A surface rich in carboxylates but broken by exposed hydrophobic side chains sets a binder a double problem: it must cover the nonpolar patches without burying charges that have no partner. The target here, an SMI1/KNR4 family protein from Acinetobacter pittii, presents such a site.

Target sequence: MNNGISPDRFDDIDLQLPTEFKEFLLVSNGADLFKDEEYGQWGARIFSIDELQSSNKYYRELRPKDFTKGDLIIGEFYGDSDLLLLRCDPESKDYGVVLIALPFDNRSDWYCSVNFEYFITDYVNSEGDKFWEMRTKK

The starting binder has 71 residues and meets the target with three helices and a short strand.

Starting sequence: RRRYYRYLWRYYYWQYRRTGVASPEYLRLRRRYRRRARIRMDGYVITLEQLRIIVRNIRNGRPQSVEEVLQ

The two are predicted to dock like this:
Amino acid sequence: MNNGISPDRFDDIDLQLPTEFKEFLLVSNGADLFKDEEYGQWGARIFSIDELQSSNKYYRELRPKDFTKGDLIIGEFYGDSDLLLLRCDPESKDYGVVLIALPFDNRSDWYCSVNFEYFITDYVNSEGDKFWEMRTKK
Amino acid sequence: RRRYYRYLWRYYYWQYRRTGVASPEYLRLRRRYRRRARIRMDGYVITLEQLRIIVRNIRNGRPQSVEEVLQ
């Protein structure tokens, strides 16, 4: 991999990263997906390995009751307060699940995708639309 | 500047999210931001088709670097 991180950087993260997300970071150390670069009001940031460490510290200090031990904040959405979470507890039934942390909704409503590969595939196919919101508007 | 546009989007997006109704103002802002949207990976601005290739290669267990996909 010429553009991603070195695999030994995964040792910097105390959580066990699901394979699909590790494969993404090996290709690209973070990304801006569908970002409106002029105003920054659309799209998502997928955190680099360094941003993972600093952002998780920041958000866990800011919102200490919102997250469990196995949660990893892996990105944020531009123009709002939603966060992209990855379940990194290998002993949990939801290991590898992607959640969207919705600041005004219950955690039970955060489910988005079975893993990061499904998330990124659906997000790319939706061209930056929040496809999970369409499922919840029934 | 950025704070103003962030406020404007959050106001209309939040109204849409709360009510389920997409106002003309929400739709106009959504269209504007989608047209301006760019994809940046590993320092490169890439196309949607290139991003689709990258994602497919990861899914298939045969990742290519961003640079290789650009060539």

All structures and binding outcomes here are computed, not measured. Replacements are always made in the binder, and the starting design is the first running best.

The design with Y13→T and D42→A scores about level with the start and is not kept. In helix 1, Y13 hydrogen-bonds to target K130 and E133, whereas the shorter threonine finds no lasting partner. Binder Y16 and R17 gain contacts with target M134 and E133, respectively, which may compensate. Alanine at loop position 42 preserves the hydrogen bond to target S28, since that bond uses the binder's backbone.

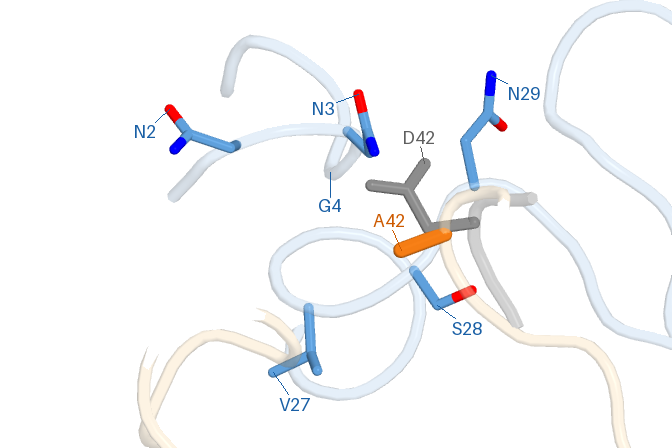
D42→A near target N3 and S28, with the old side chain gray, the new one orange and target residues blue. Only one of the repeated predictions is pictured each time, with dashes for its possible hydrogen bonds; the discussion ignores those that don't recur across predictions.

Pairing I58→L with R59→H leaves predicted binding essentially unchanged, so the start stands. In helix 3, leucine still covers target F24 and V27 and also reaches E23. Histidine exchanges the salt bridge to target E117 for a hydrogen bond, apparently an adequate substitute.

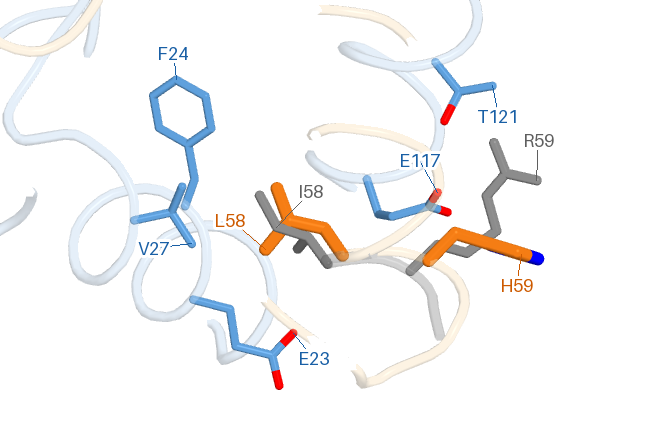
I58→L and R59→H beside target E23, F24, V27 and E117.

R52→P with R59→K is predicted to impair binding severely. The original arginines form salt bridges with target E127 and E117, but this design cannot be placed reliably, so its contacts are unknown. Proline is the likelier cause, because it lacks the amide hydrogen that helix 3 needs for its own backbone bonding.

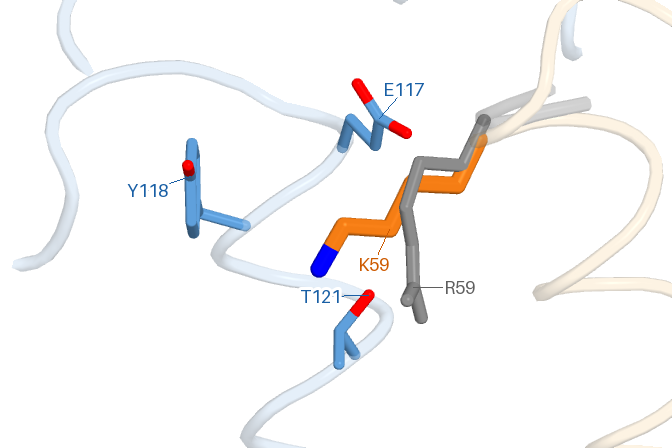
R59→K with target E117, Y118 and T121.

The calculation is indifferent to Y5→W with V55→H, and neither is carried forward. Tryptophan in helix 1 rests against target Y39, as tyrosine does. In helix 3, histidine retains valine's contacts with target I120 and T121 and adds hydrogen bonds to E117 and T121. That gain may be offset as binder L51 and I58 lose contact with target L33 and F24.

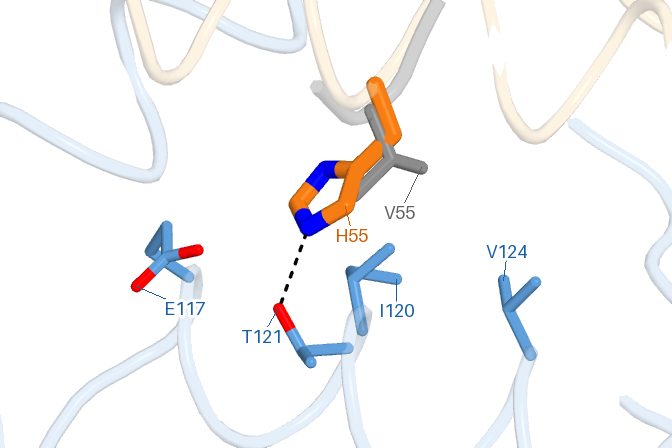
V55→H among target E117, I120 and T121.

With R30→K and R36→H, the design scores above the start and becomes the running best. Lysine in helix 2 does what arginine does, lying against target W42 and pairing with D129. In the following loop, histidine touches target E38 without the former salt bridge. Binder R34 switches from a salt bridge with target E127 to a bond with its backbone, and binder E67 reaches target N3. These exchanges do not clearly explain the gain.

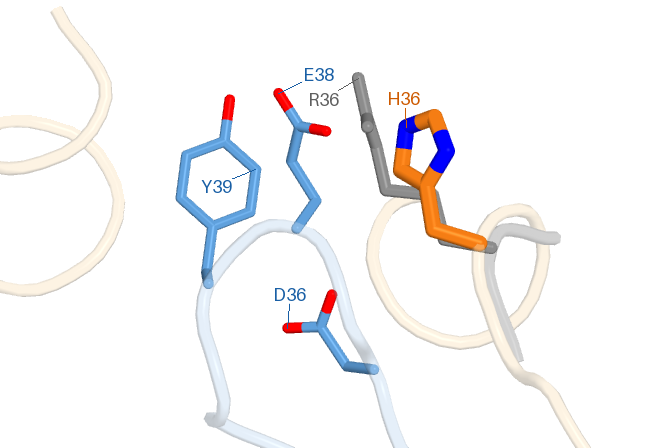
R36→H beside target D36, E38 and Y39.

R17→N together with D42→T is disfavored by the calculation. In helix 1, R17 forms salt bridges with target D82 and E133, while neutral asparagine merely touches E133 and M134. Threonine stays against target N3 and S28 but loses the hydrogen bonds to G4, S28 and N29. Either loss of polar contacts could be responsible.

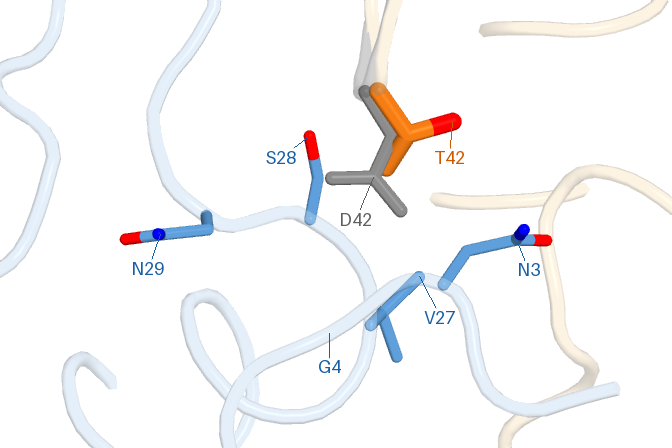
D42→T near target N3, G4, S28 and N29.

The design carrying Y33→P and D42→A scores below the running best. From helix 2, Y33 spreads across target D36, Y39, Q41 and W42; proline reaches only W42 and may distort the helix. Alanine keeps the bond to target S28 but not those to G4 and N29, and binder R17 loses target D82. Since alanine is tolerated in the first design, suspicion falls mainly on proline.

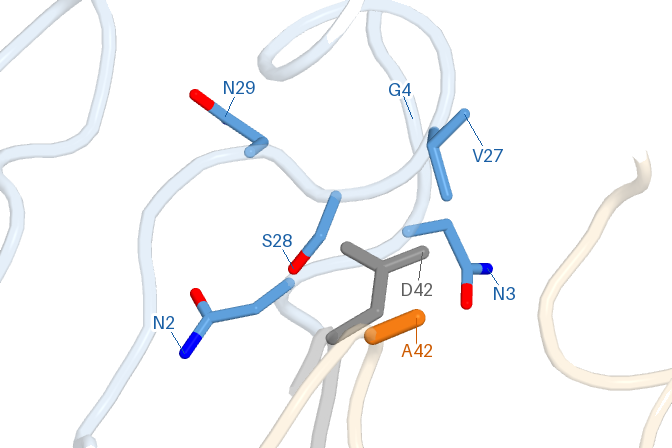
D42→A with target N3, G4, S28 and N29.

Combining Y5→L and A37→I is predicted to impair binding. Leucine fails to hold target Y39, suggesting that position 5 benefits from an aromatic ring. In the loop before the strand, isoleucine keeps alanine's contact with target F34 and adds D36. Helix 1 also loses contacts with target D80, F104 and K130, though neither replacement can be blamed alone.

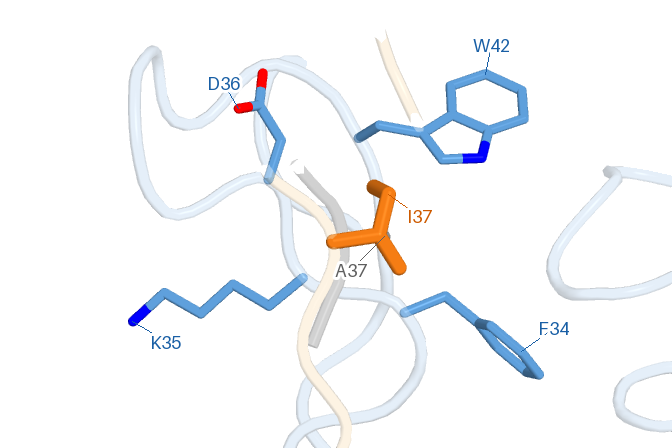
A37→I next to target F34 and D36.

A37→Q with R52→K scores on a par with the running best, which stays. Glutamine touches target F34 just as alanine does. Lysine gives up the salt bridge to target E127 and only grazes V124 and N125, so that bridge appears dispensable.

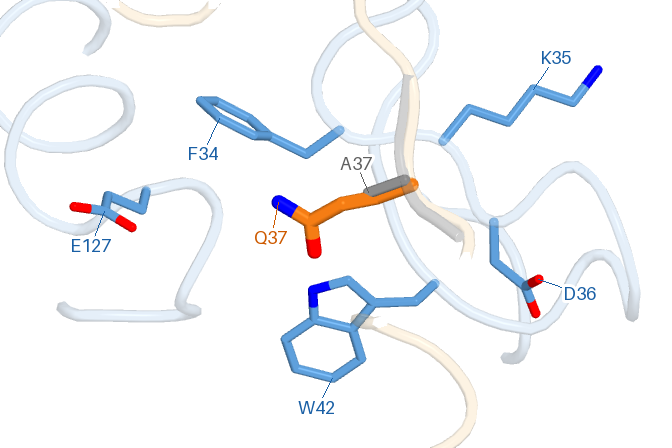
A37→Q near target F34, D36 and W42.

R59→H and S65→R make no appreciable difference to predicted binding and are set aside. Histidine again hydrogen-bonds to target E117 in place of a salt bridge. In the loop after helix 3, serine contacts target N3, whereas arginine only brushes M1, N2, L26 and V27. The added charge finds no acidic partner.

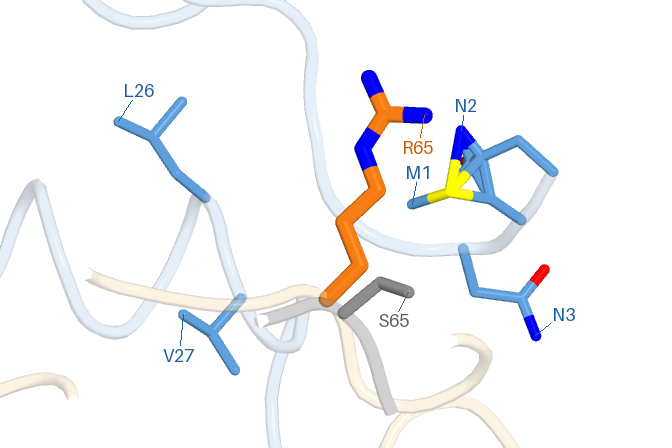
S65→R near target M1, N2, N3, L26 and V27.

Y33→R with R40→F is favored by the calculation, and both enter the running best. Arginine retains tyrosine's packing against target D36, Y39 and W42 and hydrogen-bonds to Q41. On the strand, phenylalanine keeps the backbone pairing with target D32 and trades a salt bridge to E37 for packing across D32, K35 and E37. Charged side chains carry methylene groups, which a ring can cover. Binder R6 also gains hydrogen bonds to target Y39 and Q41, and binder R32 pairs with target E38, so the gain may have several sources.

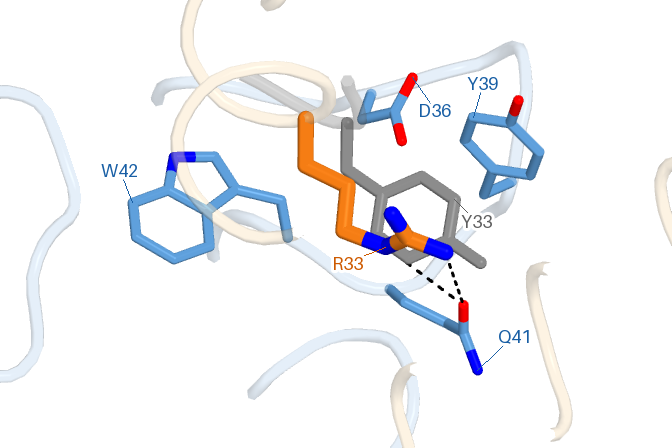
Y33→R against target D36, Y39, Q41 and W42.

R33→F and D42→G together are predicted to improve binding, giving a new running best. Phenylalanine covers target D36, Y39 and Q41, without arginine's hydrogen bond or its W42 contact. Glycine loses the contacts with target N3 but keeps the backbone bond to S28. In helix 1, W9 gains target G79 and Y13 regains target D80, while binder R6 loses its new hydrogen bonds. Glycine's flexibility or the removal of a carboxylate near an acidic target may help, but the two replacements are not separated.

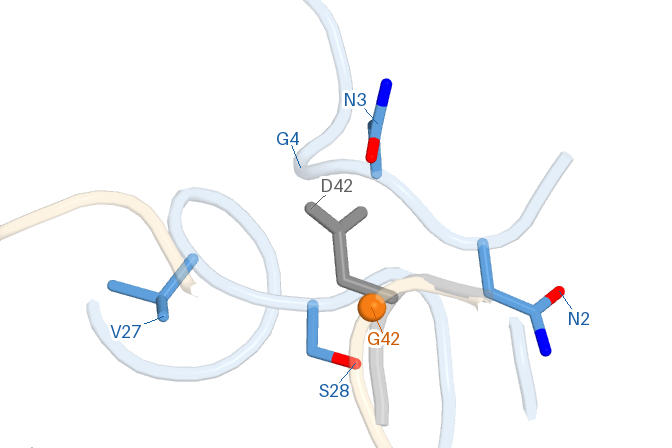
D42→G beside target N3 and S28.

With R52→T and R59→Q, the design scores about the same and is not adopted. Threonine only skims target V124, and glutamine rests against target E117. The salt bridges to target E127 and E117 both vanish without evident cost, suggesting that helix 3 relies more on its hydrophobic face.

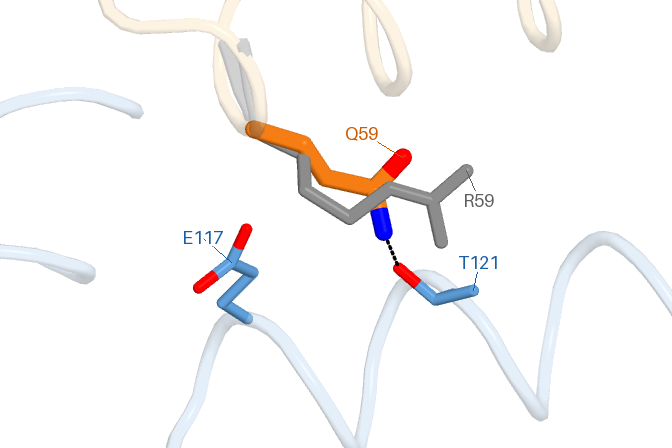
R59→Q with target E117 and T121.

A37→E with L48→I is neither favored nor disfavored, leaving the running best in place. Glutamate maintains the contact with target F34 and adds a hydrogen bond to W42, while isoleucine in helix 3 touches target F34 and E127 as leucine does. Binder R34 loses its bond to target S126 and its packing against D129, perhaps cancelling the gain.

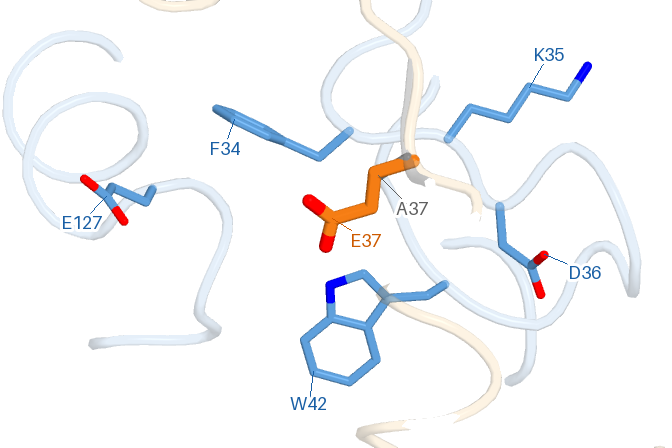
A37→E near target F34 and W42.

Predicted binding holds steady under Y5→F and G43→D, and neither is retained. Phenylalanine still meets target Y39, so the tyrosine hydroxyl seems unnecessary. Loop position 43 stays at the fringe, brushing target N3 instead of N2. Binder G42 loses its bond to target S28, which argues against that bond being essential.

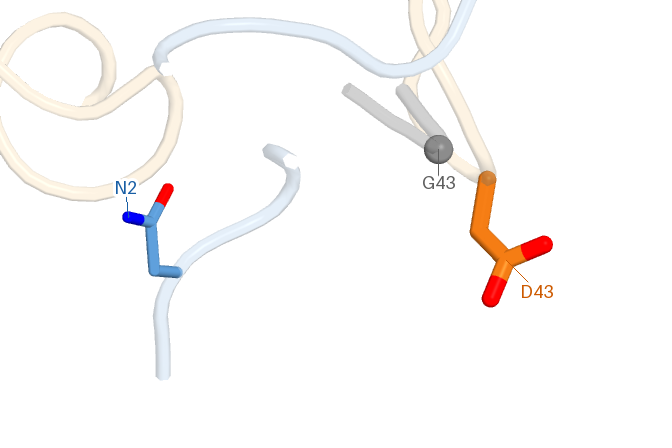
G43→D near target N2.

The design with Y13→H and G43→Q scores roughly even with the running best and does not displace it. Histidine keeps the hydrogen bond to target E133, touches K130 without bonding to it, and leaves D80. Binder R17 picks up target D80 in a salt bridge, possibly compensating. Glutamine, like glycine, hardly reaches the target.

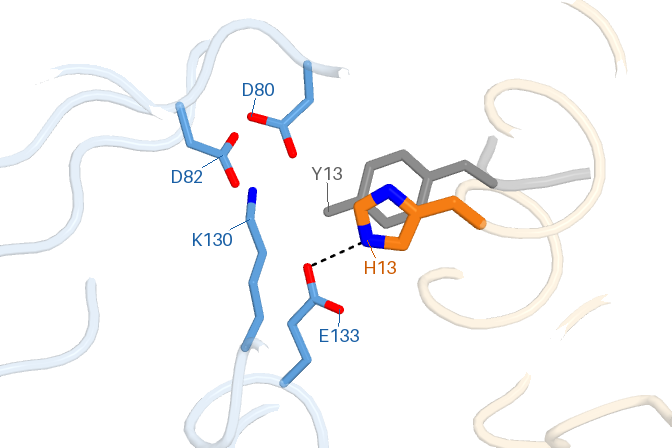
Y13→H among target D80, D82, K130 and E133.

The best design overall carries R30→K, Y33→F, R36→H, R40→F and D42→G. It scores far above the start, and its interface is predicted with confidence.

Final sequence: RRRYYRYLWRYYYWQYRRTGVASPEYLRLKRRFRRHARIFMGGYVITLEQLRIIVRNIRNGRPQSVEEVLQ

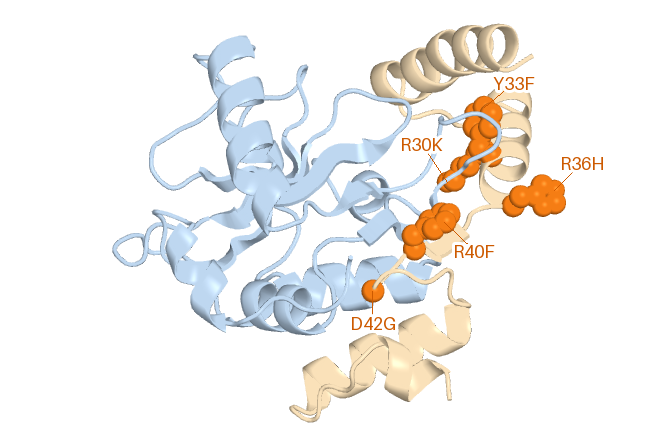
The final complex, with the target pale blue, the binder pale orange and side chains that differ from the start as orange spheres.

The predictions favor a binder whose strand pairs through the backbone of positions 38 and 40 with target D32, F34 and K35, surrounded by broad packing. They favor phenylalanine at binder positions 33 and 40 and glycine at 42, although each arrives with another replacement. Position 5 appears to want an aromatic ring against target Y39. Binder W9 covers target Q41 and W42, while hydrophobic side chains at 41, 48, 51, 55 and 58 cover target F24, V27, F34, I120 and V124.

In the favored design, positive side chains at 17, 30 and 34 meet target D82, E133 and D129, whereas charge at 52 and 59 seems optional. Extra polar contacts from 37 or 55 and new side chains at 43 or 65 bring no evident gain. The calculations caution against proline in the contacting helices above all and, less certainly, against losing the ring at 5 or the charge at 17, or placing β-branched residues at 37 and 42.